Q: The target is 2-amino-4-hydroxy-6-hydroxymethyldihydropteridine diphosphokinase from Gammaproteobacteria.

Target sequence: MSLIPVYLGLGSNVERERHLHAGLDALAAFLHDLRCSPVFESEPVGIKSGPFFNLVVSARTDLPLAELSLRLKHIEADNGRYAPERKGLPLDIDVLFYGDLVGDFDGLVLPRARGE

Starting nanobody, numbered sequentially: QVQLQESGGGLVQAGGSLRVSCAASGRTSSDYVMAWFRQAPGKEREFLAAMLRHGITMYGDSVRGRFTISRDYAKNSVDLQLDGLRPEDTAVYYCAATRSTILLTRPEVYAYWGQGTQVTVSS

A: All structures and binding outcomes here are computed predictions, not laboratory measurements.

Q: What happens when the nanobody has glycine in place of Arg53, serine in place of Gly55 and serine in place of Ile102?

A: Predicted binding is much weaker, with no reliable pose. In the starting nanobody, Arg53 in the CDR2 loop forms a salt bridge with target Asp25, and Ile102 in CDR3 packs against target Glu17, His21, Val39 and Leu55. Losing both the charge and the hydrophobic bulk probably costs more than changing position 55, which only grazes target Leu34.

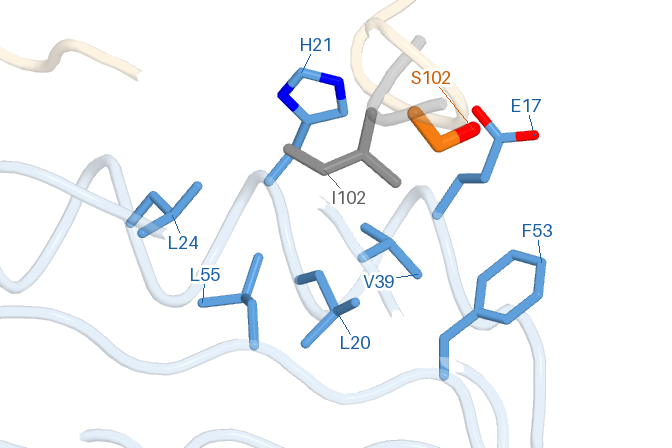
Serine in place of Ile102, overlaid on the earlier pose, with the old side chain gray, the new one orange and target residues, including Glu17, His21 and Val39, blue. These views use one predicted model apiece and draw its polar contacts as dashes; some don't hold up in repeat predictions, and the text doesn't count them.

Q: And alanine in place of Val33, leucine in place of Ile102 and serine in place of Thr105?

A: Predicted binding is stronger, and this variant becomes the working design. Leu102 keeps the backbone hydrogen bond to target Glu17 and packs along the target helix at Leu20, His21 and Leu24. Ser105 still rests on target Pro38, position 33 in CDR1 has no steady contact either way, and binder Ile56 loses its packing on target Cys36. Leucine's shape may suit the helix better, though no substitution is isolated.

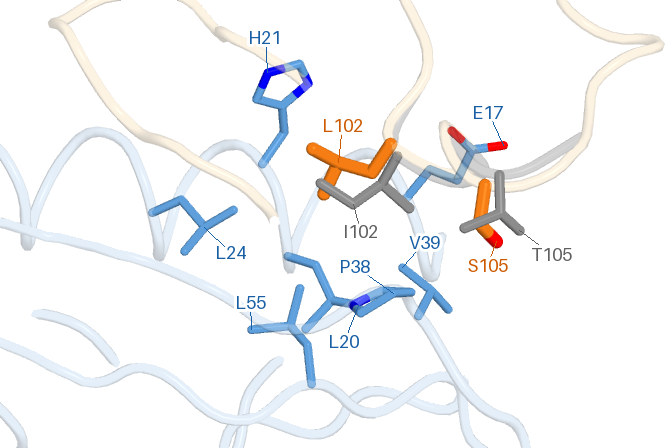
Leucine in place of Ile102 and serine in place of Thr105, with target Leu20, His21, Leu24 and Pro38.

Q: What about isoleucine in place of Thr57 and aspartate in place of Leu103?

A: The variant is predicted to bind much more weakly and has no settled pose. Binder Thr57 makes backbone-to-backbone hydrogen bonds with target Leu34 and Cys36, which isoleucine could in principle keep. Binder Leu103 lies against target Glu17, Val39 and Phe53, so aspartate is the likelier problem, bringing negative charge to an acid and a hydrophobic patch.

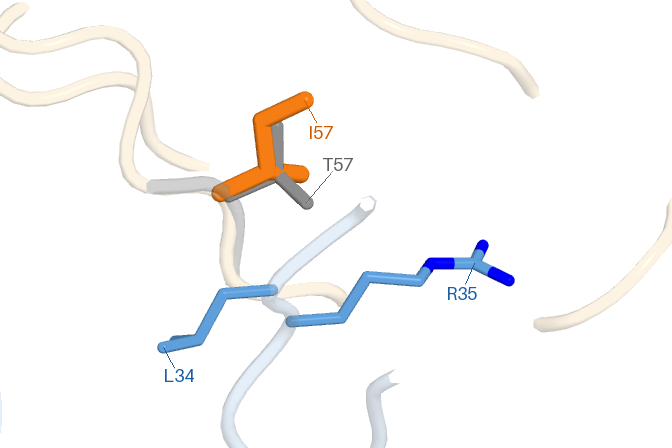
Isoleucine in place of Thr57, overlaid on the earlier pose near target Leu34 and Arg35.

Q: Suppose isoleucine goes in place of Leu102, and glycine in place of Leu103?

A: Predicted binding is far weaker, and the pose becomes uncertain. The starting design accommodates isoleucine at 102, so suspicion falls on glycine, which has no side chain to cover target Val39 and Phe53.

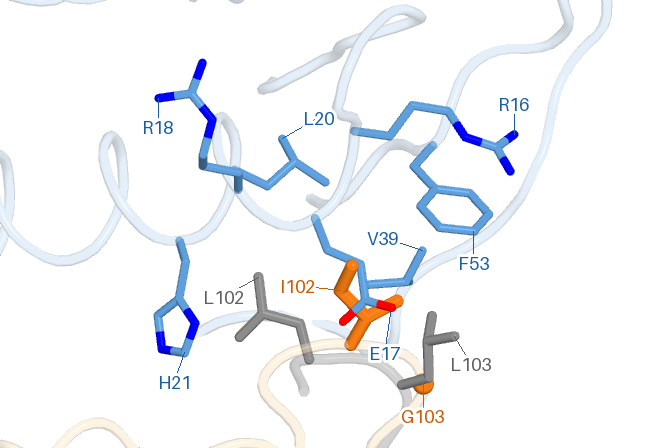
Isoleucine in place of Leu102 and glycine in place of Leu103, overlaid on the earlier pose by target Glu17, Val39 and Phe53.

Q: How about leucine in place of Ile56, isoleucine in place of Met58 and serine in place of Thr101?

A: Much weaker binding is predicted, without a dependable pose. In the working design, Ile56 nestles against target Leu24, Ala28 and Leu34, Met58 runs along target Cys36, Ser37 and Pro38, and Thr101 hydrogen-bonds to target Glu17. Each substitution preserves the general chemistry, which suggests that shape matters at one or more of these positions.

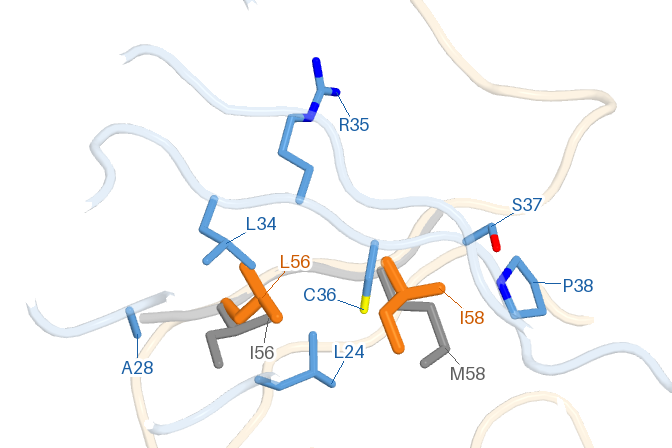
Leucine in place of Ile56 and isoleucine in place of Met58, overlaid on the earlier pose by target Leu24, Leu34 and Pro38.

Q: What comes of leucine in place of Tyr59, isoleucine in place of Leu102 and alanine in place of Leu103?

A: Predicted binding is much weaker, and no clear pose emerges. The variant gives up the Tyr59 ring that packs on target Arg35. Alanine is also probably too short to reach target Val39 and Phe53 as the binder's Leu103 does.

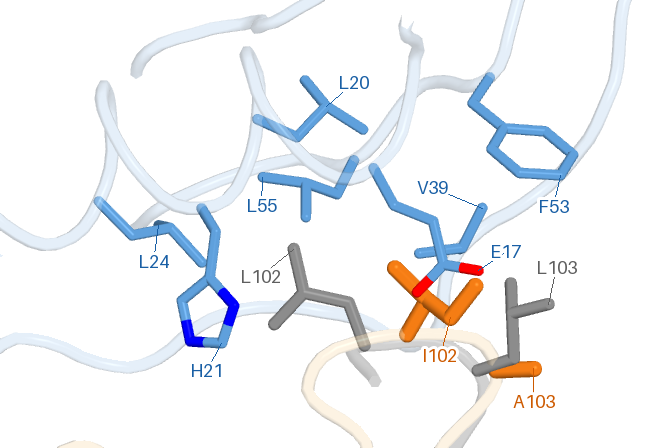
Isoleucine in place of Leu102 and alanine in place of Leu103, overlaid on the earlier pose by target His21, Val39 and Phe53.

Q: And leucine in place of Ile56, with glycine in place of Ser100?

A: This pair leaves predicted binding far weaker and the pose unresolved. Binder Ser100 only brushes target Glu17, but glycine could loosen CDR3. Leucine at 56 also features in a second setback, hinting that it fits against target Leu24, Ala28 and Leu34 less well than isoleucine.

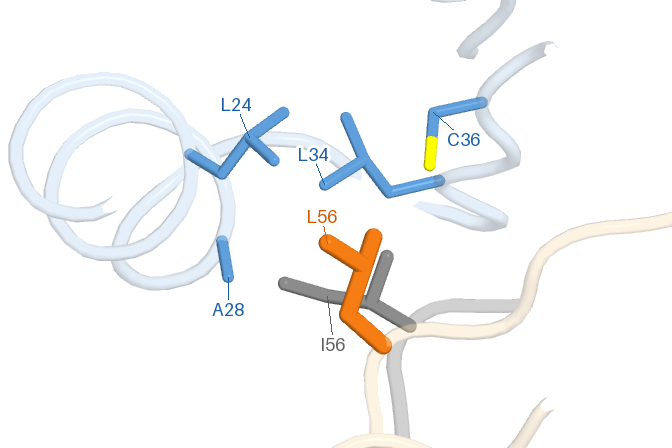
Leucine in place of Ile56, with target Leu24, Ala28, Leu34 and Cys36.

Q: What about aspartate in place of Tyr32 and proline in place of Ser100?

A: Predicted binding is stronger, and both substitutions enter the working design. The contacts do not explain the gain: position 32 has no steady target contact before or after, Pro100 only skims target Glu17 and His21, and binder Tyr59 stops packing on target Arg35. Proline restricts the backbone, so it may steady CDR3, but the aspartate could contribute too.

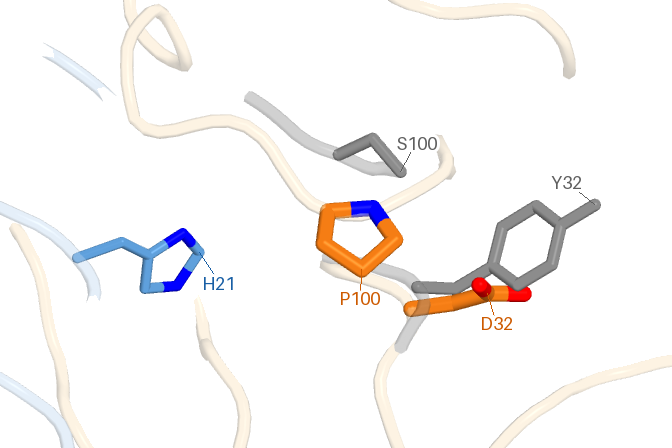
Proline in place of Ser100 and aspartate in place of Tyr32, with target His21.

Q: How does the design take tyrosine in place of Met58, glutamate in place of Tyr59 and alanine in place of Thr101?

A: Predicted binding becomes much weaker, with no trustworthy pose. Alanine cannot make threonine's hydrogen bond to target Glu17, and a rigid ring may not follow target Cys36, Ser37 and Pro38 as flexible methionine does. Binder Tyr59 has only slight contact to lose.

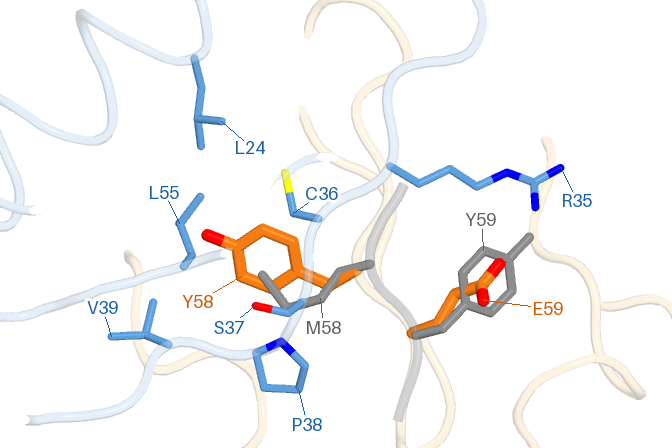
Tyrosine in place of Met58 and glutamate in place of Tyr59, with target Arg35, Cys36, Ser37 and Pro38.

Q: What about alanine in place of Gly55, tyrosine in place of Ile56 and phenylalanine in place of Tyr59?

A: Predicted binding is much weaker, although the complex keeps a defined pose. Tyr56 packs on target Leu24 and Leu34 and hydrogen-bonds to target Asp25, but loses isoleucine's contact with target Ala28. Phe59 gains packing on target Arg35 and a backbone hydrogen bond with target Cys36, while Ala55 stays peripheral. Binder His54 no longer packs on target Asp25, so the bulky tyrosine may disturb CDR2 despite the new bonds.

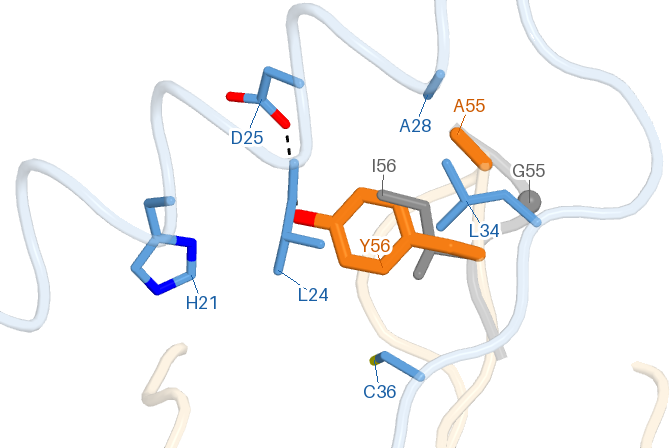
Tyrosine in place of Ile56 and alanine in place of Gly55, with target Leu24, Asp25, Ala28 and Leu34.

Q: And valine in place of Ile56, proline in place of Leu102 and glutamine in place of Leu103?

A: Far weaker binding is predicted, and the nanobody finds no reliable placement. Valine offers less bulk to target Leu24 and Leu34, proline lacks the backbone NH that could bond to target Glu17, and glutamine brings a polar group to target Val39 and Phe53. Any of these could be responsible.

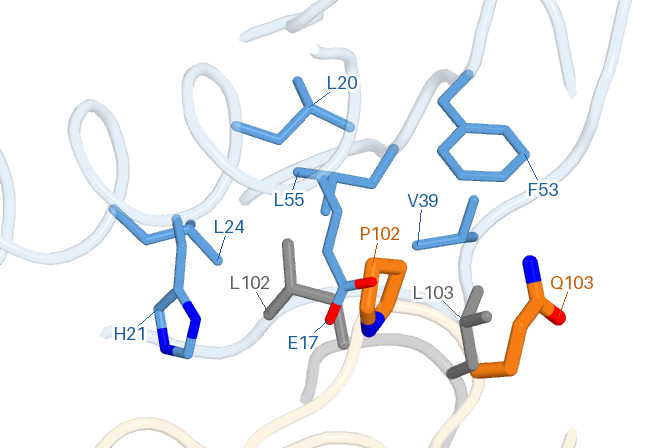
Proline in place of Leu102 and glutamine in place of Leu103, overlaid on the earlier pose by target Glu17, Val39 and Phe53.

Q: What follows from phenylalanine in place of Arg53, proline in place of Ile56 and alanine in place of Ser105?

A: Predicted binding is much weaker, with the pose in doubt. Binder Arg53 packs on target His21 and pairs with target Asp25, and phenylalanine cannot replace that salt bridge. Proline may distort CDR2 beside its backbone bonds to the target. Alanine against target Pro38 seems the mildest change.

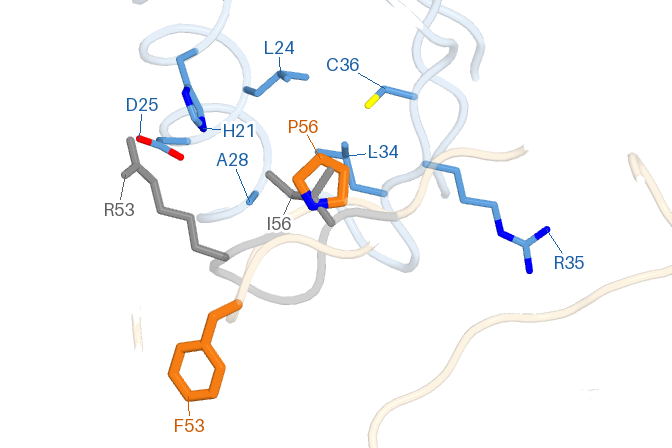
Proline in place of Ile56 and phenylalanine in place of Arg53, overlaid on the earlier pose by target His21, Leu24 and Asp25.

Q: How about phenylalanine in place of Tyr59, aspartate in place of Thr101 and tryptophan in place of Leu103?

A: Predicted binding is weaker, though the pose holds. Trp103 still covers target Val39 and Phe53 and hydrogen-bonds to target Glu17, while Phe59 packs on target Arg35. Asp101 loses threonine's bond to target Glu17, plausibly because the acids repel. Binder Leu102 gains target Val39 but loses its backbone bond to target Glu17 and its packing on target Leu24. In CDR2, Arg53 trades packing for a hydrogen bond at target His21, and Ile56 regains target Cys36. The losses in CDR3 may outweigh these gains.

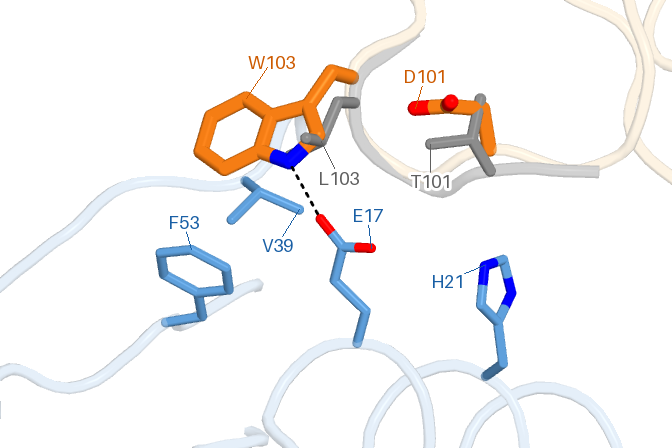
Tryptophan in place of Leu103 and aspartate in place of Thr101, with target Glu17, His21, Val39 and Phe53.

Q: And isoleucine in place of Arg53, glutamine in place of His54 and alanine in place of Pro100?

A: The prediction is for much weaker binding, with no stable placement. Target Asp25 loses both the arginine that pairs with it and the histidine ring that packs against it, a likely cause. Alanine also removes any stiffening that proline gives CDR3.

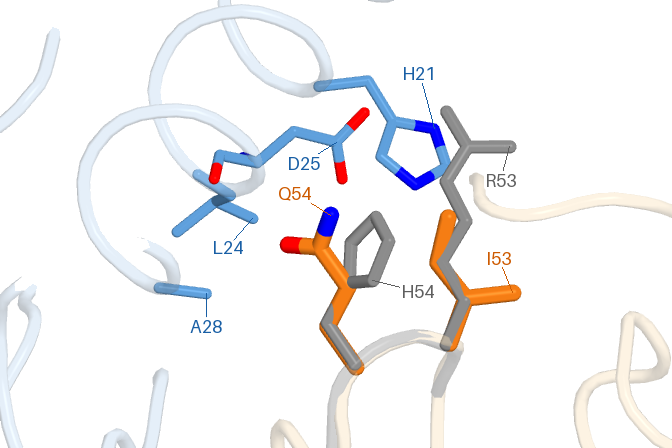
Isoleucine in place of Arg53 and glutamine in place of His54, overlaid on the earlier pose by target His21 and Asp25.

Q: What about serine in place of Arg53, tryptophan in place of Thr57 and asparagine in place of Pro100?

A: Predicted binding is far weaker, and the pose is undetermined. Serine is short and uncharged, so it cannot form the salt bridge with target Asp25. Tryptophan's bulk near target Leu34 and Arg35, or a looser CDR3, could add to the cost.

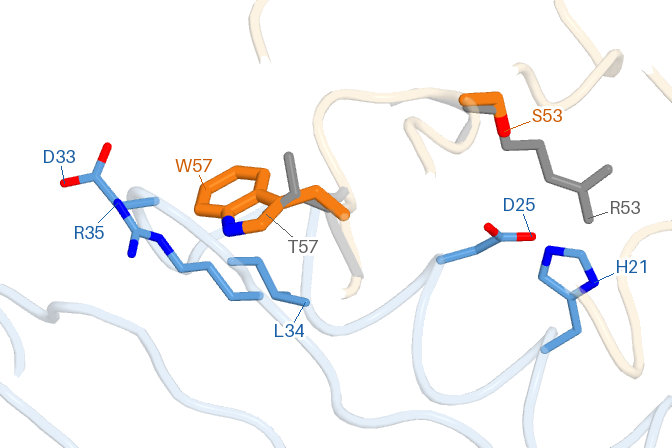
Tryptophan in place of Thr57 and serine in place of Arg53, overlaid on the earlier pose by target Asp25, Leu34 and Arg35.

Q: Suppose asparagine goes in place of Arg53, phenylalanine in place of Gly55 and histidine in place of Leu103?

A: Predicted binding is much weaker, with no convincing pose. Asparagine offers target Asp25 no positive charge, and histidine is a more polar partner than leucine for target Val39 and Phe53. The effect of phenylalanine, at a position that only grazes target Leu34, cannot be separated from these.

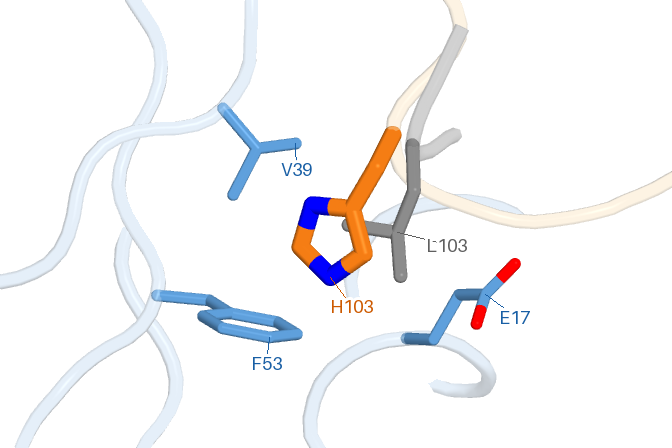
Histidine in place of Leu103, overlaid on the earlier pose by target Glu17, Val39 and Phe53.

Q: What about lysine in place of Arg53 and leucine in place of Thr57?

A: Much weaker binding is predicted, yet the pose survives. Lys53 keeps the salt bridge with target Asp25, and Leu57 keeps the backbone bonds to target Leu34 and Cys36. Lysine lacks the packing of arginine's flat guanidinium-bearing side chain on target His21, which may matter, but the contacts hardly account for so large a decline.

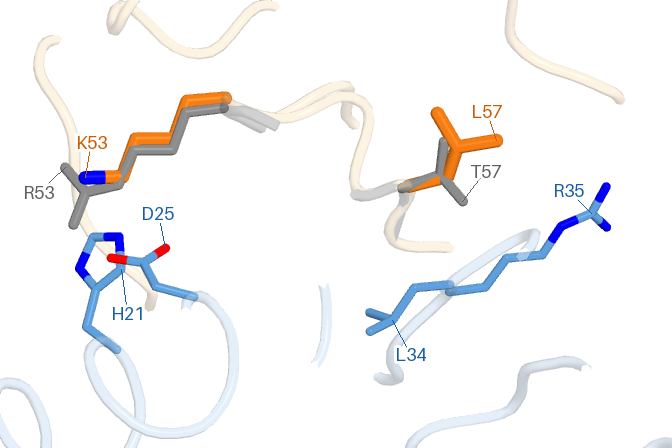
Leucine in place of Thr57 and lysine in place of Arg53, with target His21, Asp25, Leu34 and Arg35.

Q: And asparagine in place of Gly55, histidine in place of Tyr59 and arginine in place of Thr101?

A: Predicted binding is stronger, making this variant the working design. Where threonine offers a hydrogen bond, Arg101 packs against target Glu17 and forms a salt bridge with it. Asn55 only brushes target Leu34, and His59 is in light contact with target Cys36 and Pro38. The new charge pair is the likeliest explanation, although all three substitutions arrive together.

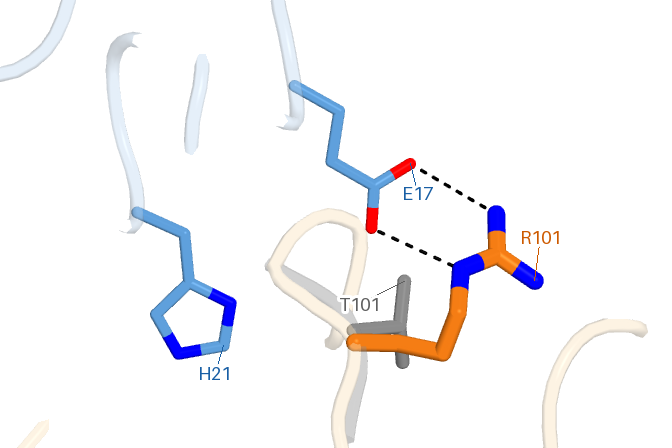
Arginine in place of Thr101, with target Glu17 and His21.

Q: What happens with aspartate in place of Arg53, aspartate in place of Arg101 and tyrosine in place of Leu103?

A: Predicted binding is far weaker, and no credible pose remains. The salt bridges to target Asp25 and Glu17 give way to like charges, which probably repel. Since a variant with tryptophan at 103 keeps its pose, tyrosine's size is a less persuasive explanation.

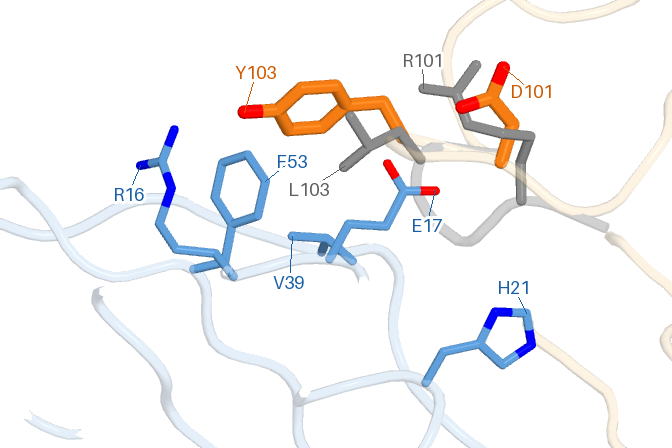
Tyrosine in place of Leu103 and aspartate in place of Arg101, overlaid on the earlier pose by target Glu17, Val39 and Phe53.

Q: Which design is best overall?

A: It is the working design carrying Asp32, Ala33, Asn55, His59, Pro100, Arg101, Leu102 and Ser105. Its predicted binding is much stronger than the starting nanobody's, and its interface is modelled with confidence.

Final sequence: QVQLQESGGGLVQAGGSLRVSCAASGRTSSDDAMAWFRQAPGKEREFLAAMLRHNITMHGDSVRGRFTISRDYAKNSVDLQLDGLRPEDTAVYYCAATRPRLLLSRPEVYAYWGQGTQVTVSS

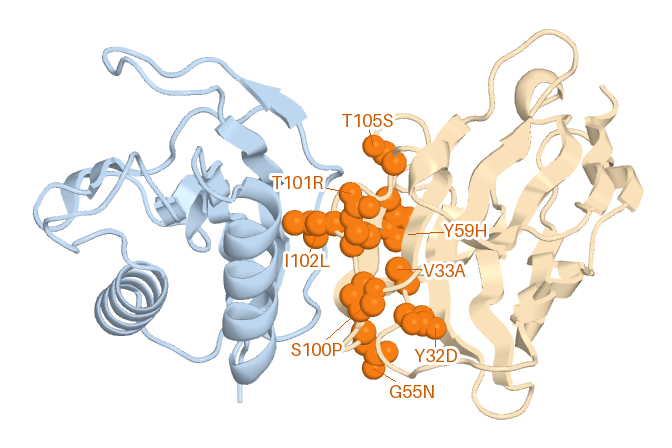
The whole final complex, with the target pale blue, the binder pale orange and side chains that differ from the start as orange spheres.

Q: What does this target want from a binder?

A: The predictions favor positive charges facing the acids of the target helix: binder Arg53 at target Asp25 and His21, and binder Arg101 at target Glu17. They also favor well-fitted hydrophobic side chains. Binder Leu102 spans target Leu20, His21, Leu24, Val39 and Leu55 while its backbone bonds to target Glu17. Binder Leu103 covers target Val39 and Phe53, and binder Ile56 meets target Leu24, Ala28 and Leu34.

Around these, binder His54 rests on target Asp25 and Ala28, the backbone of binder Thr57 bonds to target Leu34 and Cys36, and binder Met58 and framework Phe47 pack on target Pro38. Proline at binder position 100 may help hold CDR3 in shape, while positions 55 and 59 tolerate some change.

The predictions disfavor acids at binder positions 53 and 101, small or polar side chains at 102 and 103, and every tested replacement of Arg53, Ile56, Thr57, Met58 or Leu103, even conservative ones. Because substitutions always come in groups, each preference remains an inference.